Our target is a histidine kinase/HSP90-like ATPase domain-containing protein from Streptomyces, possibly just one domain of it.

Here is the target sequence: MEYVNLDAQVGDLSGVLDPARYLSHLPSISGDLPPGARAFATDVDHYDFRSRRCVKDLTLRAVRGAGGEEMEVEFQHNCWKHDQDLLIRYTGVSSFVIDPADEDRGTDLGAVILDEILPHKDGCSHEIACWDGTLTLVCRDLQATWTETTCSSES

And here is the starting nanobody, numbered sequentially along its chain: QVQLQESGGGLVQAGGSLRLSCAASGGPITSFIMGWFRQAPGKEREFVAASSWLGRKAYYADSVRGRFTISRDNAKNTVYLEMNSLKPEDTAVYYCAALDFGYSGVRGEEDYDFWGQGTQVTVSS

The two are predicted to dock like this:
Amino acid sequence: MEYVNLDAQVGDLSGVLDPARYLSHLPSISGDLPPGARAFATDVDHYDFRSRRCVKDLTLRAVRGAGGEEMEVEFQHNCWKHDQDLLIRYTGVSSFVIDPADEDRGTDLGAVILDEILPHKDGCSHEIACWDGTLTLVCRDLQATWTETTCSSES
Amino acid sequence: QVQLQESGGGLVQAGGSLRLSCAASGGPITSFIMGWFRQAPGKEREFVAASSWLGRKAYYADSVRGRFTISRDNAKNTVYLEMNSLKPEDTAVYYCAALDFGYSGVRGEEDYDFWGQGTQVTVSS
């Protein structure tokens, strides 16, 4: 990631997640983002770690249409923070890479840490860091949709 | 939401050791910066230690550095505070706290979102 910091330090503590540099840059780049990517990246909840619509802690559930120009990536909620699933539909996909931290995991990348959306000559790039790997796409645009779900563990 | 339960407090002689546990429920500790605070009678709650799942280094208050160690067991969803070379001034109620990954501060009690009820540690001379 260019601006989102996944290993910031506060005092001696390492491994702090810090999107502040990205958020400070976002106003200067948001006009260059495609409309769907712009709406998703600039949503006030996107980097609010306490929000039920922050991508942090969702789990990668499915990737559909790999190798095609249209792809869907689905993230499953957890009931301790989220009560909605996230579906991202990518159109005009020109690049798609899954890079697992351990080859034995395949597409089991674990929970989302954070993401970064940047302008690209083909539209935008979307880098999604997970505990056990990274998902990176380049596309013309994306549309993010949150869908309510029923939590299986009643609290 | 996330609930935290401390245990392992008690009475110990100066120079002794004690291990505190903080069991978490309602959410995985891997989603949080985990911290320990303490409050001595008549004093304000003070920072002791913090740990991040992603980080290699923990952060300690100067008064405990080299004597206390924070650690995690993600399989048990539990955070520990190993306290060695205990002194009478370590006597306090010890609190476990969780912060949903902050980038502004980790030493202030106002930075943390979830708190345990505390466990008493008494160090006799």
């Amino acid at each position: 990631m260019e601006y989102v910091n996944l290993d910031a330090q506060v005092g001696d503590l390492s491994g702090v997640l810090d999107p502040a540099r990205y958020l400070s840059h976002l106003p200067s780049i948001s006009g260059d983002l495609p409309p769907g990517a712009r709406a998703f990246a600039t949503d006030v909840d996107h980097y609010d770690f306490r929000s039920r619509r922050c991508v942090k802690d969702l789990t990668l559930r499915a990737v559909r249409g790999a190798g095609g120009e249209e792809m869907e990536v689905e993230f499953q909620h957890n009931c301790w923070k989220h009560d909605q699933d996230l579906l991202i539909r990518y159109t005009g996909v020109s690049s798609f890479v899954i890079d697992p931290a351990d080859e034995d995991r395949g597409t089991d990348l674990g929970a989302v840490i954070l993401d970064e959306i940047l302008p690209h000559k083909d539209g935008c790039s979307h880098e999604i860091a997970c505990w056990d790997g990274t998902l990176t796409l380049v596309c013309r645009d994306l549309q993010a949709t949150w869908t309510e779900t029923t939590c299986s563990s009643e609290s | 939401q996330v609930q935290l339960q401390e245990s392992g407090g008690g009475l110990v002689q100066a120079g002794g050791s004690l291990r505190l546990s903080c069991a978490a429920s309602g959410g995985p500790i891997t989603s949080f910066i985990m911290g320990w605070f303490r409050q001595a009678p008549g004093k304000e709650r003070e920072f002791v230690a913090a740990s991040s799942w992603l980080g290699r280094k923990a952060y300690y208050a100067d008064s405990v550095r080299g004597r206390f160690t924070i650690s995690r067991d993600n399989a048990k969803n539990t955070v520990y505070l190993e306290m060695n070379s205990l002194k009478p001034e370590d006597t306090a109620v010890y609190y476990c706290a969780a912060l949903d990954f902050g980038y502004s501060g980790v030493r202030g009690e106002e930075d943390y979102d979830f708190w345990g009820q505390g466990t008493q540690v008494t160090v006799s001379s």

Every structure and every change in binding we discuss is computed, not measured.

## Design 1: F32H/Y103F

Consider F32H/Y103F, which is predicted to bind far worse than the starting design, our first incumbent. In the starting binder, Phe32 of CDR1 rests against the target's Trp80, and Tyr103 of CDR3 lies on the target's Asp18 and Pro19. One replacement makes a ring more polar, and the other removes a hydroxyl. The pair gives no reliable bound structure, so we cannot say which is responsible.

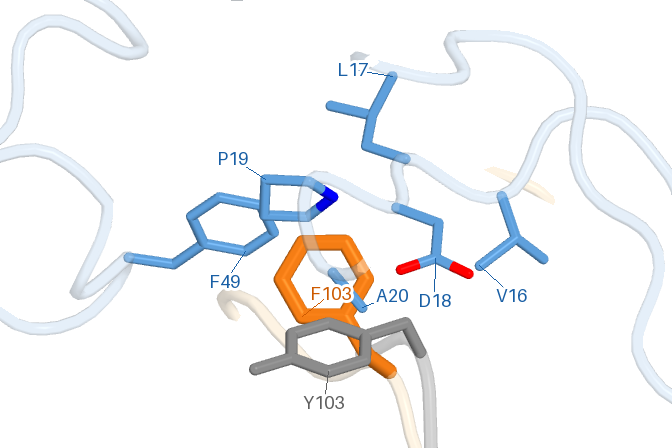
Y103F is overlaid on the earlier pose near target Asp18, Pro19 and Phe49, with the old side chain gray, the new one orange and the target's residues blue. Dashes in these pictures mark polar contacts in a single prediction; some don't hold up in repeat predictions, and the text doesn't count them.

## Design 2: F101A

For F101A, the computed binding comes out better than the incumbent's. The binder's Phe101, in CDR3, touches the target's Phe49, and alanine keeps that contact with only a methyl group. Elsewhere, binder Ser52 gains a hydrogen bond to the backbone of target Ser14. Perhaps the ring is more bulk than this spot needs, and removing it lets the binder settle. We carry F101A forward.

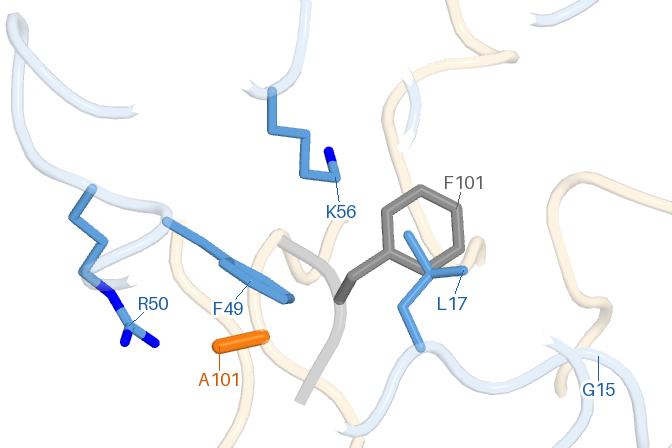
F101A is shown with target Phe49, Arg50 and Lys56.

## Design 3: Y103K

With Y103K, predicted affinity falls steeply from the incumbent's. The binder's Tyr103 now lies across target Asp18, Pro19 and Phe49. You might expect lysine to pair with the aspartate, but no dependable pose emerges. A flexible, charged chain is probably a poor substitute for a ring against proline and phenylalanine.

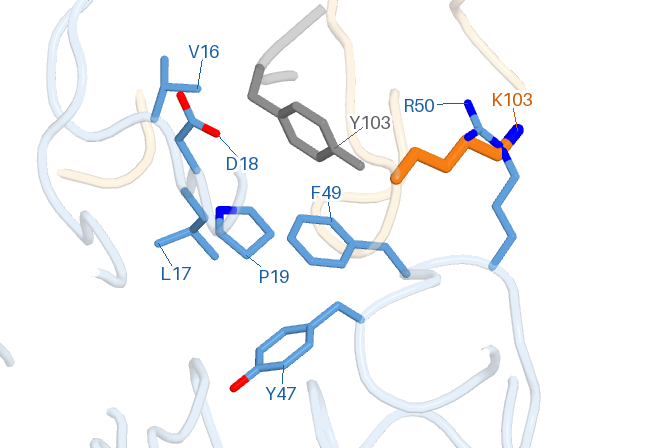
Y103K is overlaid on the earlier pose beside target Asp18, Pro19 and Phe49.

## Design 4: K57T

Judged against the incumbent, K57T gives weaker modelled binding. The binder's Lys57, in CDR2, uses its backbone to hydrogen-bond with target Ser14, on a strand. Threonine still bonds to Ser14, but the backbone-to-backbone link disappears. Binder Tyr59 and Val106 also lose touch with target Gly11 and Val10, respectively. A new backbone hydrogen bond from binder Asp111 to target Arg50 apparently cannot make up for the disturbed strand pairing.

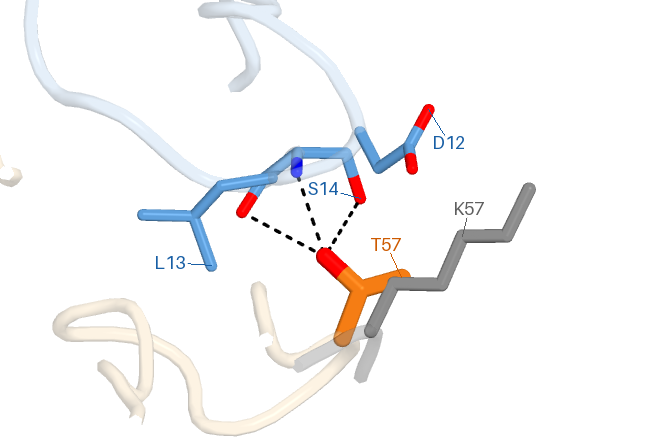
K57T appears next to target Asp12, Leu13 and Ser14.

## Design 5: T30R/S52A

Binding after T30R/S52A is predicted to be stronger. In CDR1, the binder's Arg30 lies against target Trp131, as threonine did, and arginine's long, flat-ended side chain generally suits an aromatic face. In CDR2, Ala52 gives up serine's hydrogen bond to target Ser14, keeps contact with Leu13 and Gly15, and adds Val16.

Nearby, binder Leu54 gains a backbone-to-backbone hydrogen bond with target Gly15, while several packing contacts come and go. A closer fit along the strand is a plausible explanation, but we cannot divide the credit. Both replacements join the incumbent.

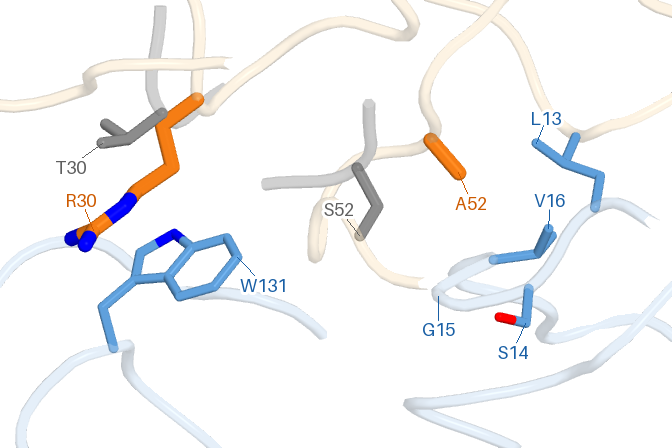
S52A and T30R are shown with target Leu13 through Val16 and Trp131.

## Design 6: A52K

Should we adopt A52K, the target is expected to be held much more weakly. The binder's Ala52 nestles against target Leu13, Gly15 and Val16, and with lysine there is no trustworthy pose. Serine and alanine both fit here, which suggests that this largely nonpolar spot has little room for a long, charged side chain.

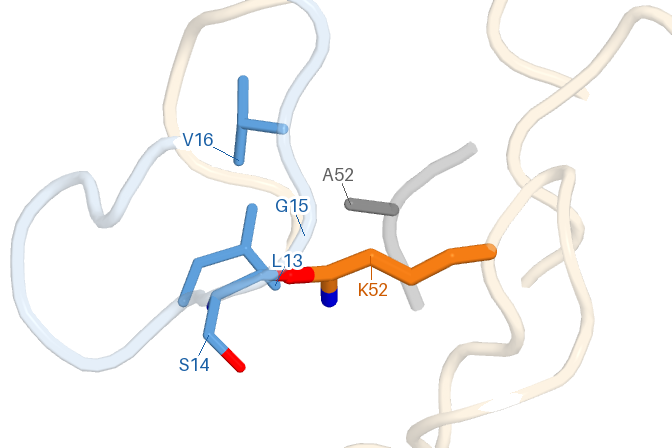
A52K is drawn against target Leu13, Ser14, Gly15 and Val16.

## Design 7: R30Y

Consider R30Y, which worsens predicted binding. Like arginine, the binder's Tyr30 contacts target Trp131, and it also reaches target Ala111. Binder Leu54 and Arg56 pick up contacts with target Leu6 and Ser14, respectively. These gains do not explain the decline, and they remind us that touching more of the target need not help. Arg30 stays.

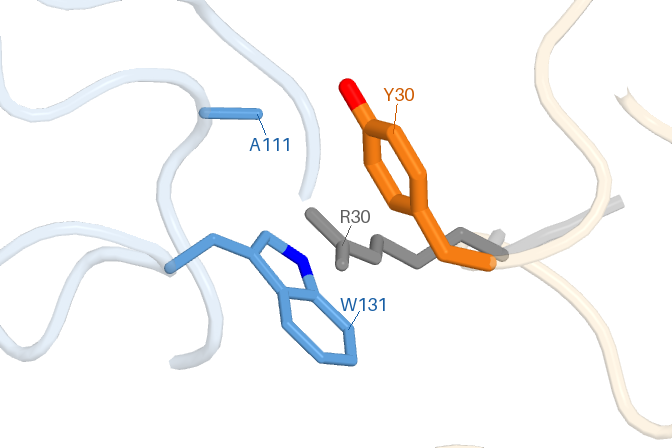
R30Y sits beside target Ala111 and Trp131.

## Design 8: A101V

Computed against the incumbent, A101V is a setback for binding. The binder's Ala101 by now only grazes target Phe49 and Arg50, whereas valine presses on both. Other contacts rearrange: binder Trp53 gains target Trp131 but loses Phe49 and Lys56, and binder Ala52 loses target Val16. Alanine has outperformed both phenylalanine and valine, so I would infer that bulk here interferes with how neighboring residues sit.

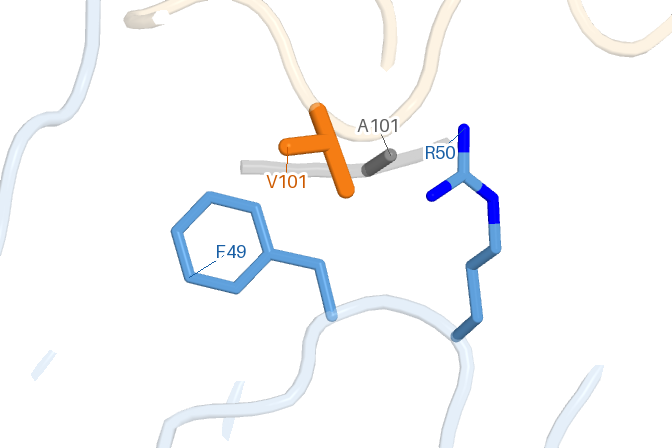
A101V is shown facing target Phe49 and Arg50.

## Design 9: S31E/Y59N

For S31E/Y59N, predicted affinity drops far below the incumbent's. The binder's Ser31, in CDR1, hydrogen-bonds to target Asp57, touches Trp80, and bonds through its backbone to Lys56. Glutamate keeps the last two interactions but trades the Asp57 bond for a close approach of two negative charges. In CDR2, Asn59 keeps tyrosine's contact with target Leu13 and loses Asp12. Repulsion is a likely contributor, though either replacement could be costly.

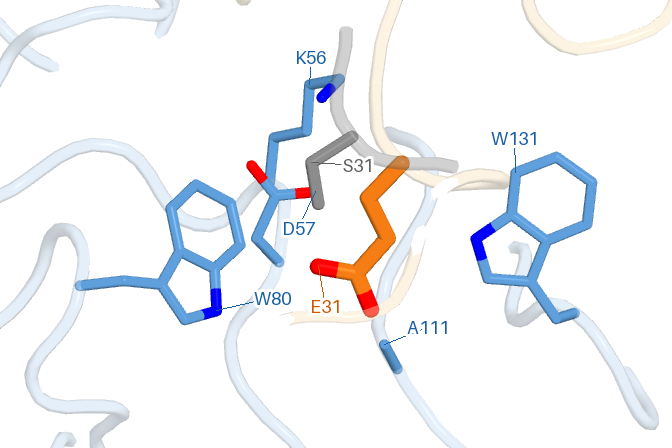
S31E is shown among target Lys56, Asp57 and Trp80.

## Design 10: S51K

Compared with the incumbent, S51K leaves modelled binding about where it is. Whether serine or lysine, this CDR2 residue only brushes target Leu13. Some packing shifts around it, with binder Ile33 gaining target Leu13 and Val16 as binder Ala52 loses them. The position seems too marginal to the interface to offer much, and we keep serine.

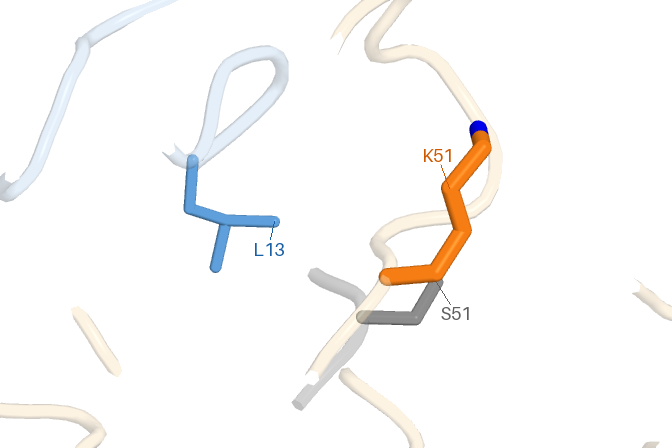
S51K is drawn near target Leu13.

## Design 11: S31R

Binding after S31R is predicted to be far weaker. In principle, arginine could replace the hydrogen bond from binder Ser31 to target Asp57 with a salt bridge, yet no credible complex results. Complementary charge alone seems insufficient. The space beside target Lys56, Asp57 and Trp80 may simply require something small.

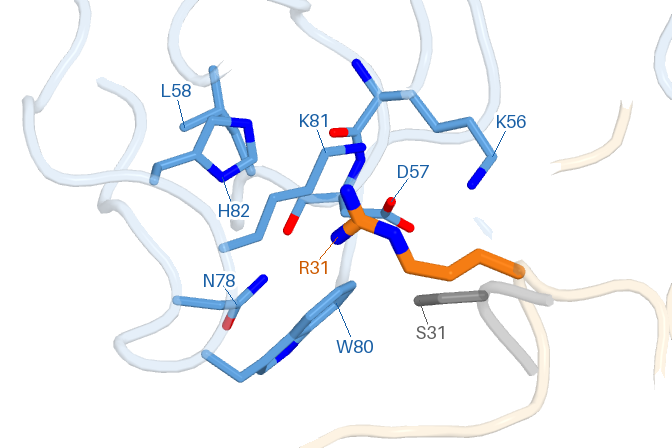
S31R is overlaid on the earlier pose near target Lys56, Asp57, Trp80 and Lys81.

## Design 12: Y59P

If we take Y59P, we expect a much looser hold on the target. The binder's Pro59 touches target Asp12 and Leu13 just as tyrosine does, so the contacts do not account for the loss. Proline has no backbone NH and restricts the chain's geometry, which may strain the binder's strand at the end of CDR2.

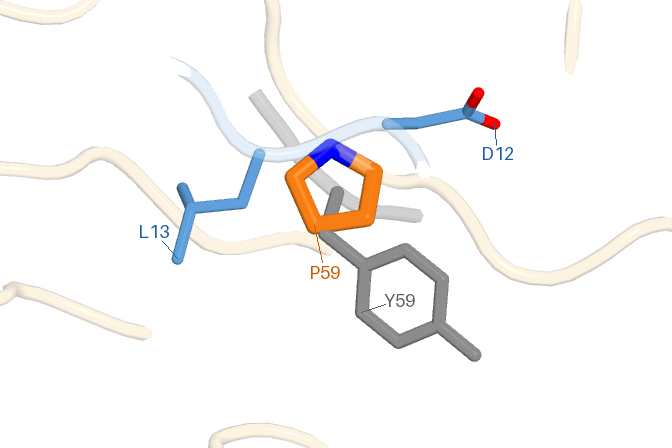
Y59P is shown alongside target Asp12 and Leu13.

## Design 13: F32D

Consider F32D, which sharply weakens computed binding. The binder's Phe32 lies against target Trp80, but aspartate instead contacts target Leu17 and hydrogen-bonds to its backbone. Next door, binder Ser31 loses its hold on target Lys56, Asp57 and Trp80, despite some new packing elsewhere. The aromatic ring therefore seems to help position this part of CDR1.

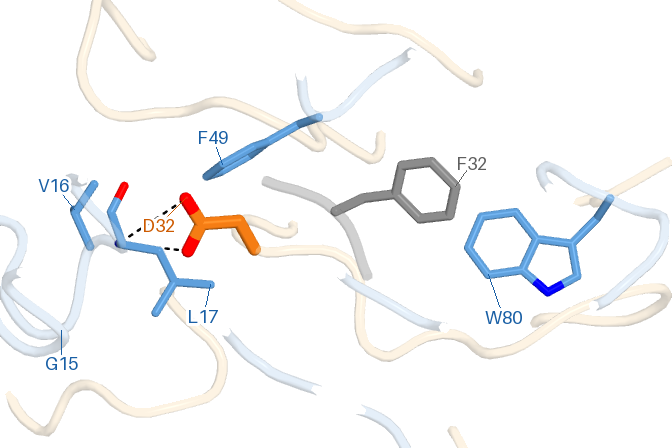
F32D appears with target Val16, Leu17, Phe49 and Trp80.

## Design 14: G102W

For G102W, the computed binding improves on the incumbent's. The binder's Gly102, in CDR3, scarcely reaches target Phe49. Tryptophan spreads over target Pro19, Ala20, Leu23 and Phe49, and hydrogen-bonds to the backbone of Tyr47. Its broad ring suits that nonpolar patch, and its NH can serve a backbone carbonyl.

This apparently outweighs losing the salt bridge from binder Arg65 to target Asp12, and the contacts of binder Tyr103 with target Val10 and Val16. We carry G102W forward.

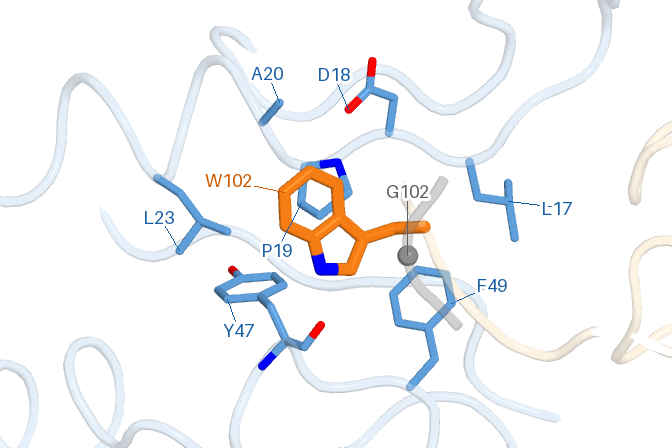
G102W is shown with target Pro19, Ala20, Leu23, Tyr47 and Phe49.

## Design 15: S31F

With S31F, predicted affinity is far below the incumbent's. Phenylalanine cannot make the hydrogen bond from binder Ser31 to target Asp57, and no convincing pose is found. Acidic, basic and aromatic side chains at this position have all appeared in much poorer designs, the acidic one alongside Y59N. All are larger than serine and lack its hydroxyl, so size, hydrogen bonding or both may matter.

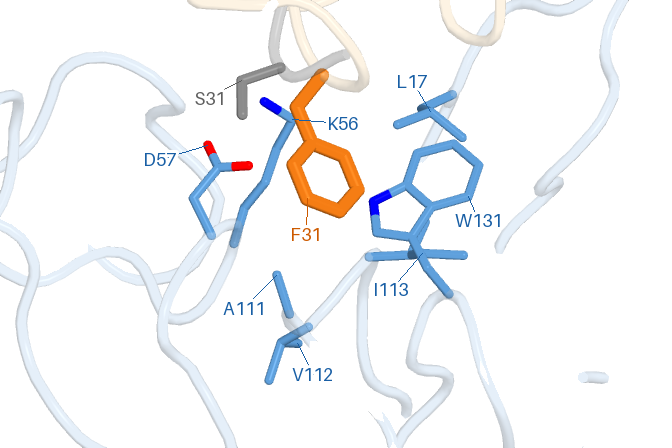
S31F is overlaid on the earlier pose near target Lys56, Asp57 and Trp131.

## What the target wants

The best design overall carries T30R/S52A/F101A/G102W. It is predicted to bind far better than the start, with a confidently modelled interface.

Its sequence is: QVQLQESGGGLVQAGGSLRLSCAASGGPIRSFIMGWFRQAPGKEREFVAASAWLGRKAYYADSVRGRFTISRDNAKNTVYLEMNSLKPEDTAVYYCAALDAWYSGVRGEEDYDFWGQGTQVTVSS

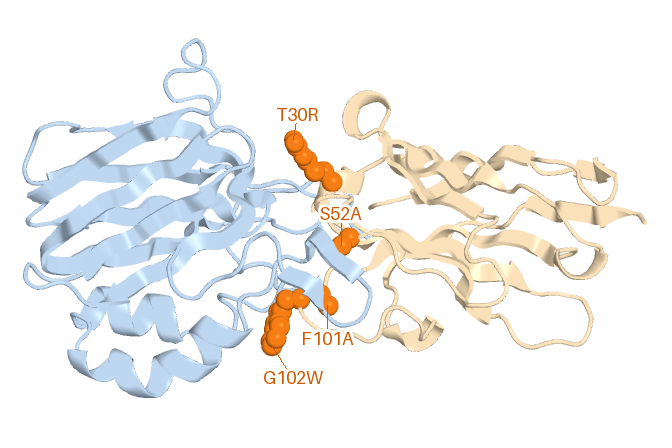
The whole final complex shows the target in pale blue and the binder in pale orange, with side chains that differ from the start as orange spheres.

In CDR1, the predictions favor a small hydrogen-bonding serine at binder position 31, facing target Asp57, and phenylalanine at 32, against target Trp80. At 30, arginine is preferred to tyrosine beside target Trp131.

In CDR2, they favor backbone pairing with the target's strand, through binder Trp53 and Leu54 to target Gly15 and binder Lys57 to target Ser14. That goes with a small residue at binder position 52 and tyrosine retained at 59.

In CDR3, they favor alanine at 101 and tryptophan at 102, which covers the target's nonpolar patch around Pro19, Leu23 and Phe49. The best model also has salt bridges from binder Asp100 to target Lys56 and Lys81, binder Asp113 to target Arg50, and, in CDR2, binder Arg56 to target Asp7, though none is tested by replacement.

The predictions argue against larger side chains at binder positions 31 and 101, aspartate at 32, lysine at 52 or 103, threonine at 57 and proline at 59. They favor adding bulk where there is open nonpolar surface to cover, and staying small where the fit already looks close.